Student: The target is a TusA-related sulfurtransferase from Acinetobacter: MNSQHVQKFVTVDAKNKPCPLPLLMLKRALKEHPHQALKLITSDPNSELDVIRFCHLRNIECDLTQISEIEFHFNIQCNGKNT

The starting minibinder is: GFSREELEIIFEGFPRASPKTRVETMELLVEDLSERQARRVFRRLMQNPKLAPLIAPFLRRAARKASGSRRRFFRDLLAEALAVMKAQREAAQQ

Predicted structure:
């Protein structure tokens, strides 16, 4: 829980988007917001591994919180290497 | 762009996707990839001949929207997809 406010993060709403769409939406958001933290929201459990693997390949810090069986939040830090 | 490893994640998910999701996937890919990378991606997808009938309508629509060299790019890929479909029909008659 971030007790200090995070002034800017961009939400990428990929609920009800099956694989591989959440990954493609994330990649686009990283390009469009190269210096902002992102929150990716997915509902397909198969996307969890895809997102984690993608972030690993790019050396991007990714923190997963599972909200429910059909809702996953990925807090994704962006350090300006996404352009 | 995408690395080869990142594209493999996409290729793993593409066959599991619904027809609608496959179209959305292709739309996002052509917005994000160079023509060289996009050509590689579509040719890789066409290695599964069952996907060529889905890919061809997308490429036709993309060519219709594009102009100049980009239209030719999509038309060339469309011709490849149609050739895969023809070859698959001929193989199925045996």
């Amino acid at each position: 829980m971030n007790s200090q406010h995070v002034q800017k993060f961009v939400t990428v709403d990929a609920k009800n988007k099956p694989c591989p769409l959440p990954l493609l939406m994330l990649k686009r958001a990283l390009k469009e917001h190269p210096h902002q933290a992102l929150k990716l929201i997915t509902s397909d459990p198969n996307s969890e591994l895809d997102v984690i693997r993608f972030c690993h390949l790019r050396n991007i810090e990714c923190d997963l919180t599972q909200i429910s069986e059909i809702e996953f939040h990925f807090n994704i830090q962006c350090n300006g290497k996404n352009t | 762009g995408f690395s080869r490893e990142e594209l493999e994640i996409i290729f793993e998910g593409f066959p599991r996707a619904s027809p609608k999701t496959r179209v959305e996937t292709m739309e996002l890919l052509v917005e994000d990839l160079s023509e060289r990378q996009a050509r590689r991606v579509f040719r890789r997808l066409m290695q599964n001949p069952k996907l060529a009938p889905l890919i061809a309508p997308f490429l036709r629509r993309a060519a219709r929207k594009a102009s100049g060299s980009r239209r030719r790019f999509f038309r060339d890929l469309l011709a490849e997809a149609l050739a895969v479909m023809k070859a698959q029909r001929e193989a199925a008659q045996q």

Tutor: All structures and binding effects here are computed estimates, which experiments would have to confirm.

Student: Binder E5, in helix 1, rests against target L57. True or false: E5F weakens predicted binding.

Tutor: False, it becomes much stronger, and this is now the working design. F5 packs against target R53, F54 and L57, probably because a ring covers that largely greasy patch better than a carboxylate. Nearby, binder E6 gains a salt bridge to target K27, while binder E12 loses one to R53.

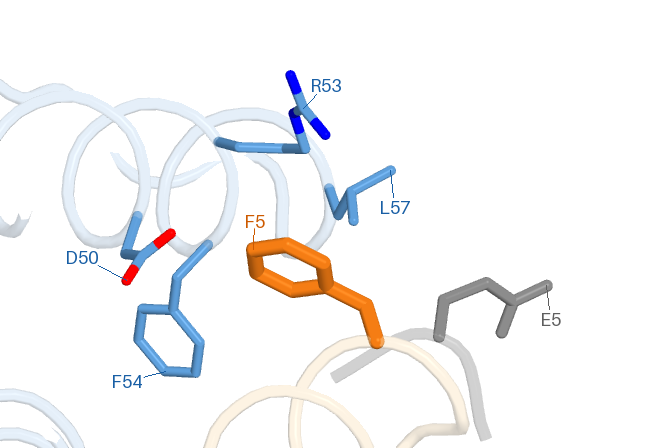
E5F beside target R53, F54 and L57, with the old side chain gray, the new one orange and the target blue. In every panel, a dashed line is a polar contact in that particular model; the description keeps to bonds found in a majority of the models.

Student: Binder G1's backbone hydrogen-bonds to target K27, F2 touches L24 and K27, E6 pairs with K27 and R58, and L29 grazes L24. Is binding better or worse with G1E/F2Q/E6F/L29Y?

Tutor: Far worse, most likely, with no reliable complex predicted. Losing the F2 ring and the E6 charge could both matter, but the four replacements can't be separated.

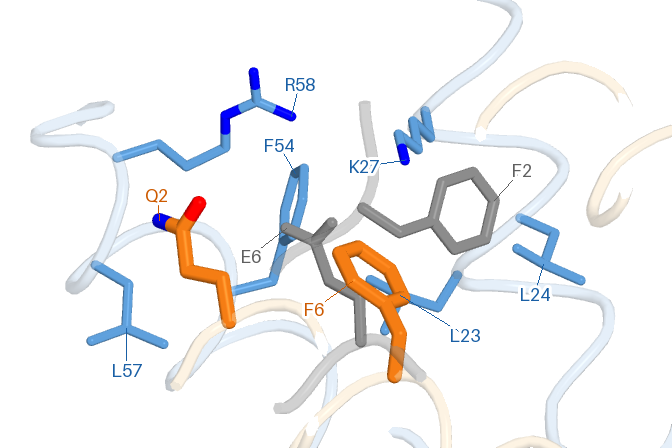
E6F and F2Q near target L24, K27 and R58.

Student: What verdict would you give G1W/F2V/E6Q/E24K? It changes the same three residues facing target K27, plus binder E24, which pairs with target K17.

Tutor: Very unfavourable; the prediction finds no convincing way to dock. Two acids that met positive target residues are gone, a plausible cause, though neither is isolated here.

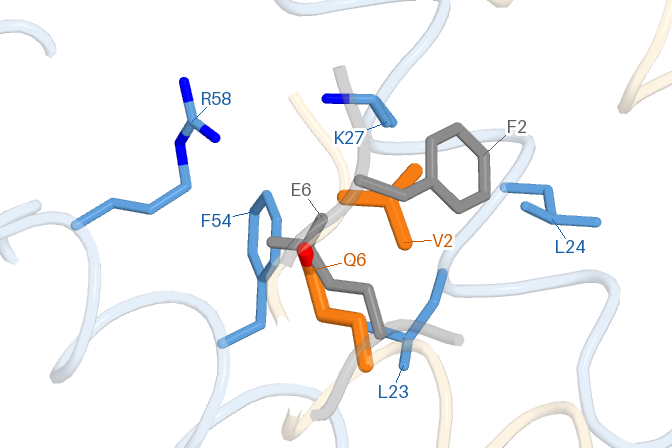
E6Q and F2V near target L24, K27 and R58.

Student: Binder F5 lies against target R53, F54 and L57. Frankly, is F5D bad news?

Tutor: Yes, predicted binding suffers. D5 touches only L57, as the original glutamate did, and neighbouring contacts revert too. Even with target R53 nearby, this spot seems to prefer a broad nonpolar surface to an acid.

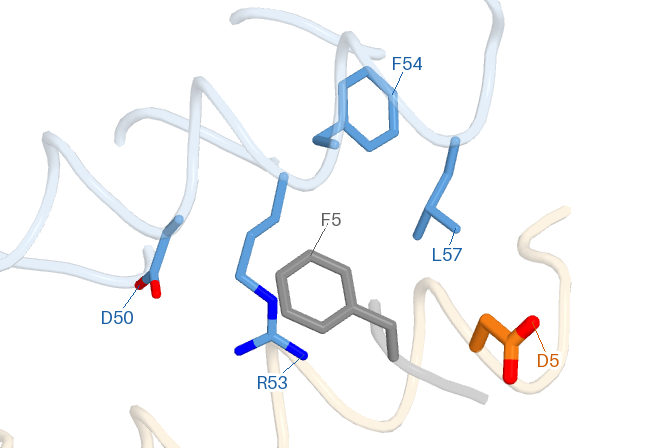
F5D beside target R53, F54 and L57.

Student: Binder I9, in helix 1, packs against target P20, L23 and D50. Classify I9F as affinity-enhancing, affinity-reducing or neutral.

Tutor: Strongly affinity-reducing in the prediction, which yields no dependable pose. Both residues are hydrophobic, so the ring is probably too bulky for this space.

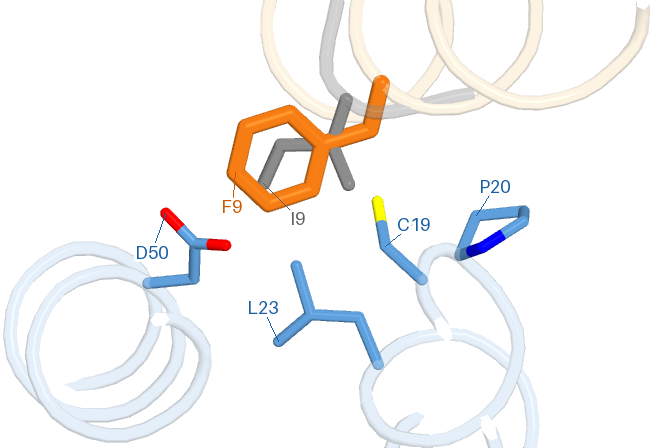
I9F beside target P20, L23 and D50.

Student: Binder E24, in helix 2, pairs with target K17 and touches L21. Does E24K alone make a weaker binder?

Tutor: Yes, weaker as modelled. K24 still touches L21, but the salt bridge is gone, which likely explains the drop.

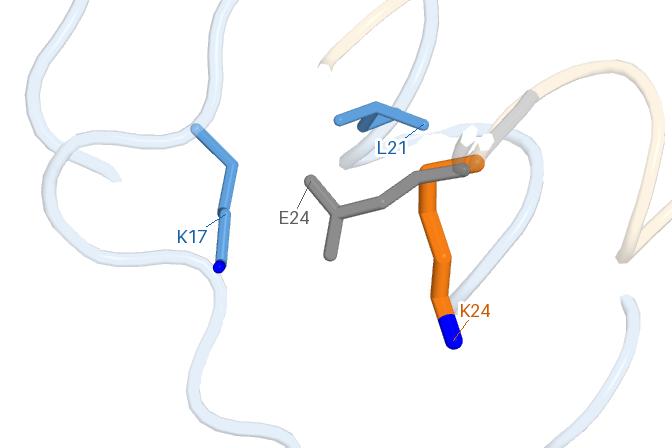
E24K beside target K17 and L21.

Student: Binder D32, further along helix 2, leans on target R28 and forms a salt bridge with it. True or false: D32R weakens predicted binding.

Tutor: True, and greatly, leaving no trustworthy complex. Arginine presumably turns attraction into repulsion on this positive stretch of the target.

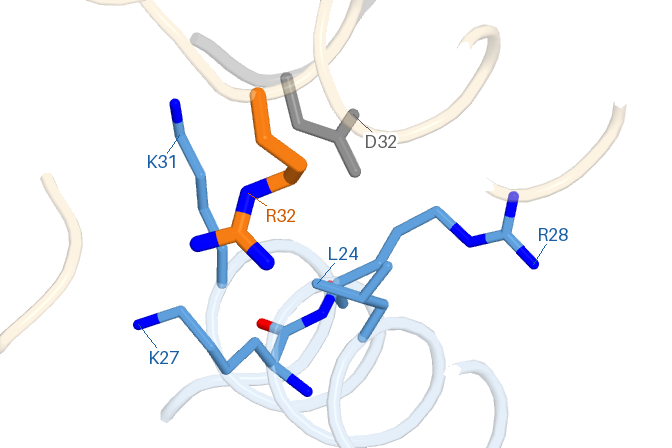
D32R near target K27, R28 and K31.

Student: Binder G1 bonds to target K27, I9 touches P20, L23 and D50, T21 meets P18 and L21, and D32 pairs with R28. Is G1D/I9A/T21I/D32W better or worse?

Tutor: Much worse, most likely; the binder finds no settled placement. Alanine may underfill position 9, and tryptophan can't form the salt bridge, but the blame can't be divided.

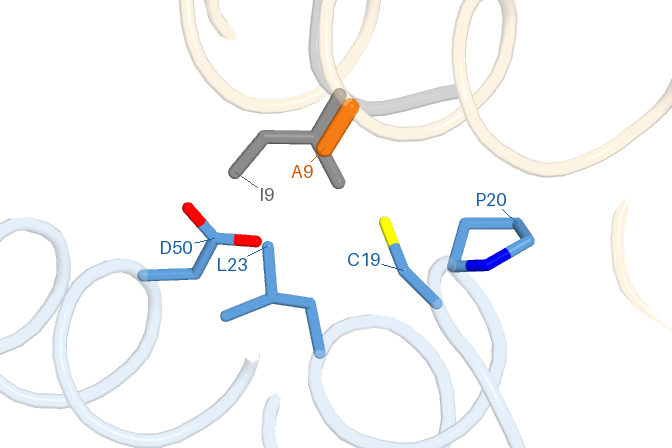
I9A beside target P20, L23 and D50.

Student: In helix 2, binder E24 pairs with target K17, L28 packs against L24 and R28, and E31 and D32 both pair with R28. Your verdict on E24L/L28K/E31D/D32E?

Tutor: Very unfavourable, with no credible docking predicted. Positions 31 and 32 stay acidic, though their reach changes. Removing the partner of K17 while adding a positive charge near R28 may be the greater burden.

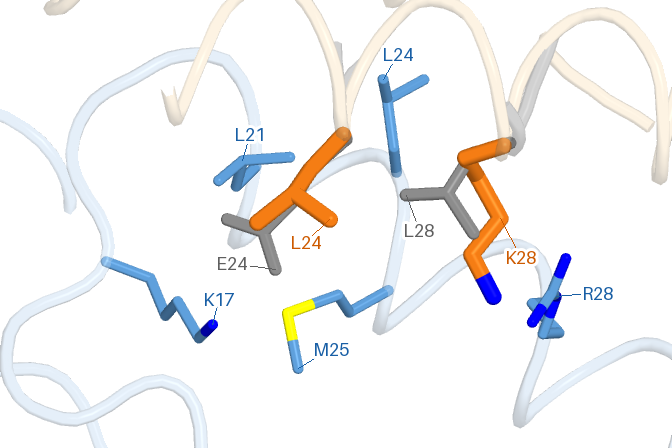
L28K and E24L laid onto the working design's pose, near target K17, L24 and R28.

Student: Is L28K bad news by itself, given that the leucine packs against target L24 and R28?

Tutor: Yes, predicted binding falls, though less than with all four replacements. K28 touches target L21 and L24 but brings its charge close to R28, and that repulsion is the likely cost.

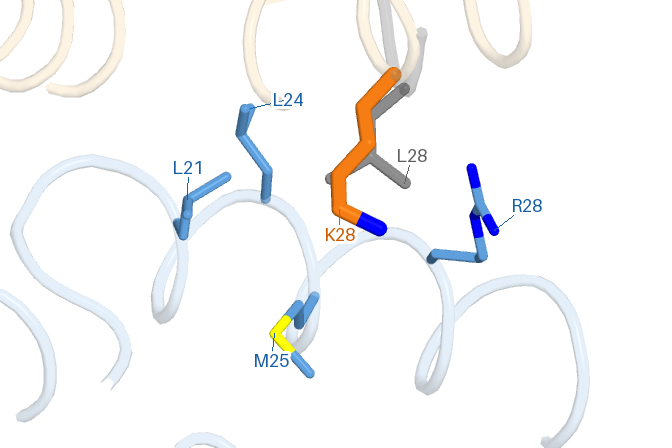
L28K beside target L21, L24 and R28.

Student: Binder T21, early in helix 2, touches target P18 and L21. How would you classify T21W?

Tutor: As sharply affinity-reducing, by prediction, with no well-defined complex. Tryptophan's double ring is probably more than the space beside the target's loop can hold.

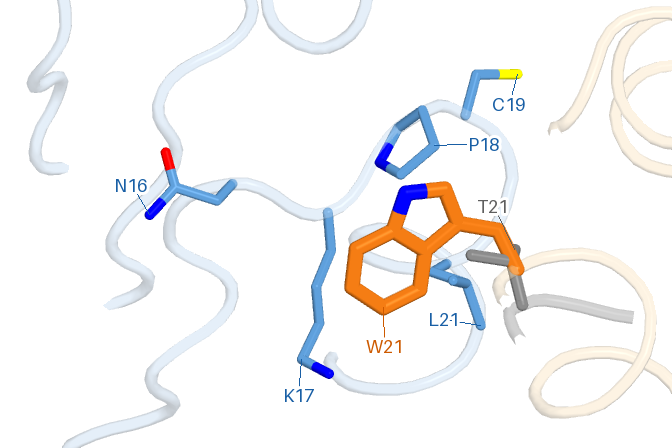
T21W beside target P18 and L21.

Student: Binder F2 touches target L24 and K27, I9 sits against P20, L23 and D50, F14 brushes P20, and E24 pairs with K17. Does F2I/I9P/F14A/E24P make a weaker binder?

Tutor: Yes, far weaker in the model, which can't place it reliably. Proline lacks the backbone hydrogen that helices depend on, so both contact helices may be distorted, besides losing useful side chains.

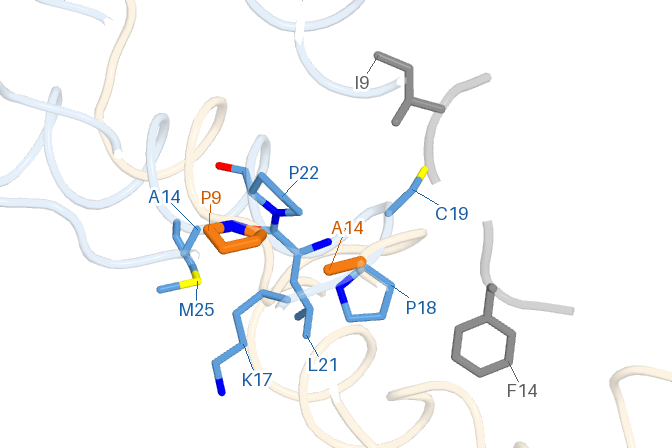
I9P and F14A laid onto the working design's pose, near target P18, C19 and L21.

Student: Back to binder T21, against target P18 and L21. True or false: T21H weakens predicted binding.

Tutor: False, it becomes stronger, and T21H joins E5F in the working design. H21 touches the same two residues, so the contacts don't explain the gain. Perhaps a small ring fits snugly where tryptophan's larger one cannot.

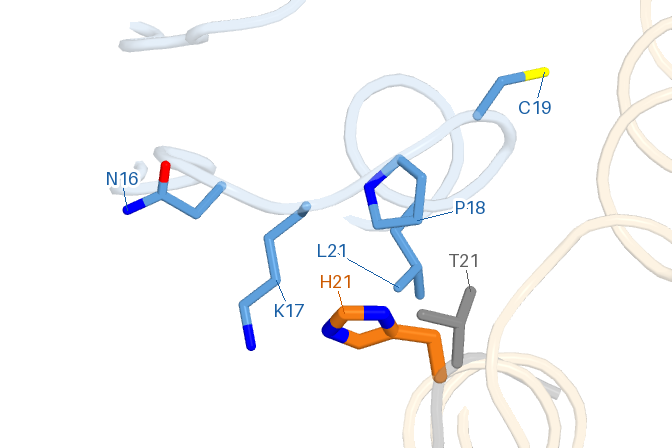
T21H beside target P18 and L21.

Student: Binder K65, in helix 4, has no steady contact with the target. Is K65R better or worse?

Tutor: Most likely neither. R65 also stays clear of the target and keeps the same charge, so the working design retains lysine.

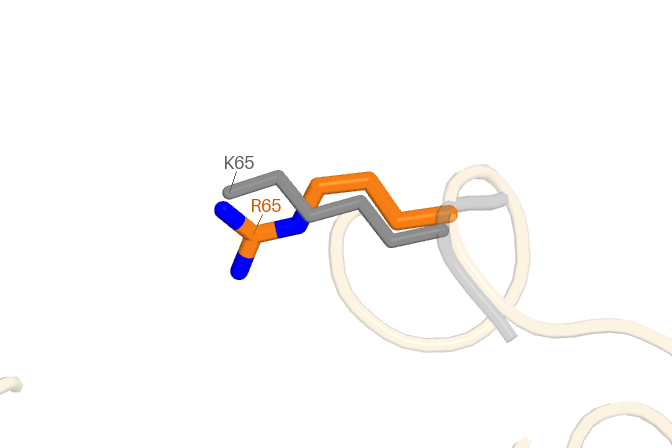
K65R, with no target residue near enough to show.

Student: Binder E6, in helix 1, packs against target L23 and F54 and pairs with K27 and R58. What is your verdict on E6Q alone?

Tutor: Very unfavourable; predicted binding drops steeply. Q6 keeps only the F54 contact. Glutamine is nearly the same shape as glutamate, so the charge behind those two salt bridges appears to be what matters.

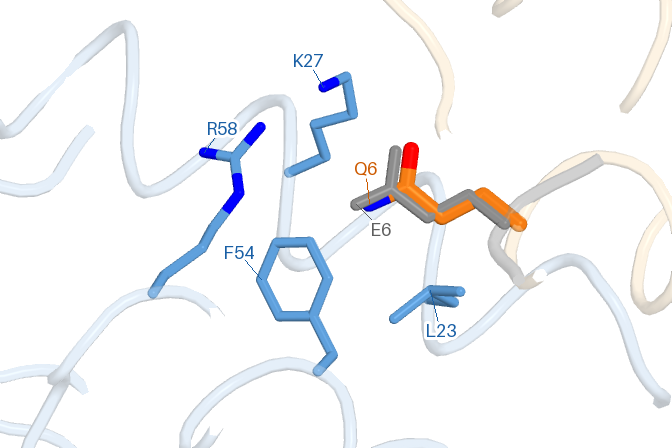
E6Q beside target L23, K27, F54 and R58.

Student: Binder P53, in helix 4, makes no lasting target contact. Is P53G bad news?

Tutor: No, it's neutral news in the prediction, and it isn't kept. Glycine makes no steady contact either, so any added flexibility probably stays away from the interface.

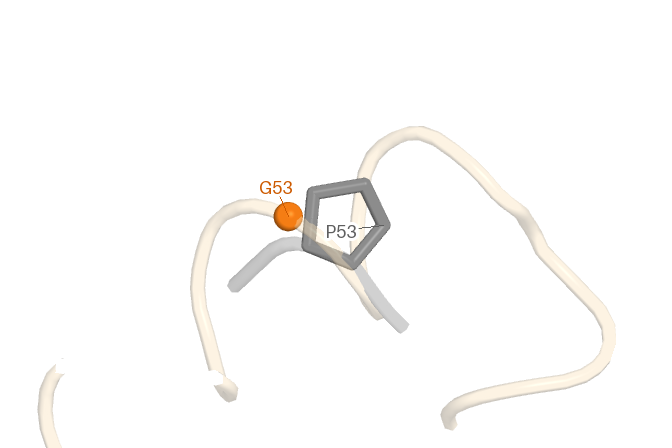
P53G, with no target residue close enough to draw.

Student: Binder E24 packs against target K17 and L21, with a salt bridge to K17. Classify E24V.

Tutor: Predicted to be affinity-reducing. V24 touches only L21. Neutral valine loses ground just as lysine does, suggesting that the missing salt bridge is enough to hurt.

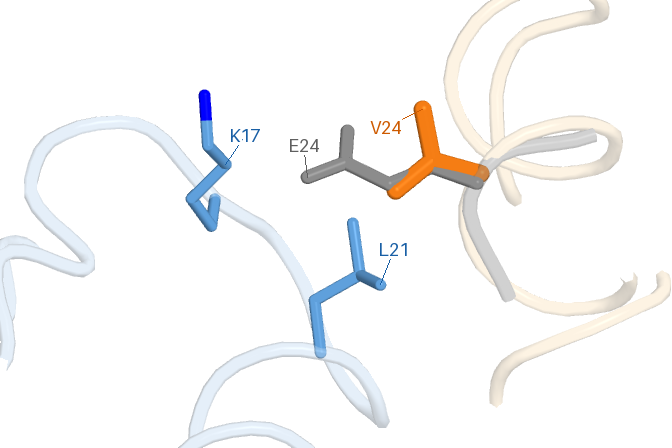
E24V beside target K17 and L21.

Student: Binder I9 now touches target C19, P20, L23 and D50, and T25 in helix 2 touches P20. F74 and A87, in helix 5, have no steady target contacts. Does I9V/T25V/F74I/A87R make a weaker binder?

Tutor: No, a stronger one as computed, and all four are kept. V9 gives up C19 but holds the other three, while V25 reaches target P20, L21 and L24. I74 and R87 stay off the interface. Trading threonine's hydroxyl for a methyl plausibly suits that greasy patch, but no single replacement can take the credit.

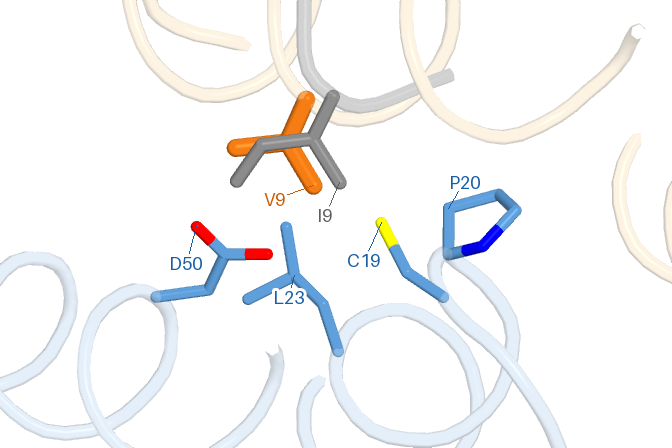
I9V beside target C19, P20, L23 and D50.

Student: Which design is best overall?

Tutor: That last mutant, carrying E5F/I9V/T21H/T25V/F74I/A87R. It has a confidently modelled interface and is predicted to bind far better than the start: GFSRFELEVIFEGFPRASPKHRVEVMELLVEDLSERQARRVFRRLMQNPKLAPLIAPFLRRAARKASGSRRRFIRDLLAEALAVMKRQREAAQQ

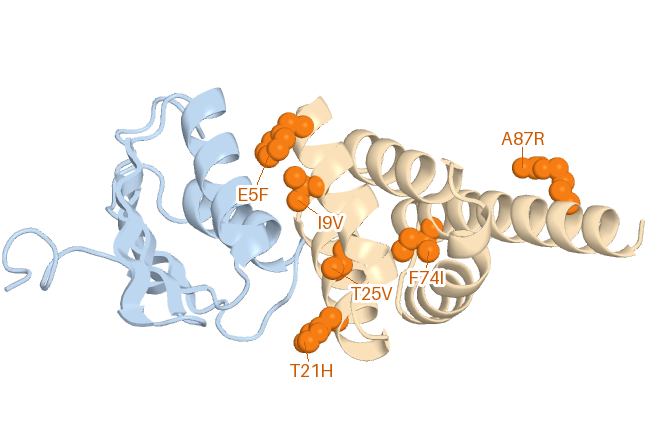
The whole final complex, with the target pale blue, the binder pale orange and side chains that differ from the start as orange spheres.

Student: So what does this target want from a binder?

Tutor: The predictions favour a nonpolar centre bordered by acids, presented mainly by helices 1 and 2. Binder position 5 does best with an aromatic ring against target R53, F54 and L57. Position 9 suits isoleucine or valine, and position 21 suits histidine. Binder F2, I10, V25, L28 and L29 gather around target L24, though of these only L28 is examined alone.

At the border, the predictions favour keeping binder E6 for target K27 and R58, E24 for K17, and D32, accompanied by E31, for R28. They argue against neutralising or reversing those charges, an acid at 5, lysine at 28, phenylalanine at 9, tryptophan at 21 and, less certainly, prolines in the contact helices.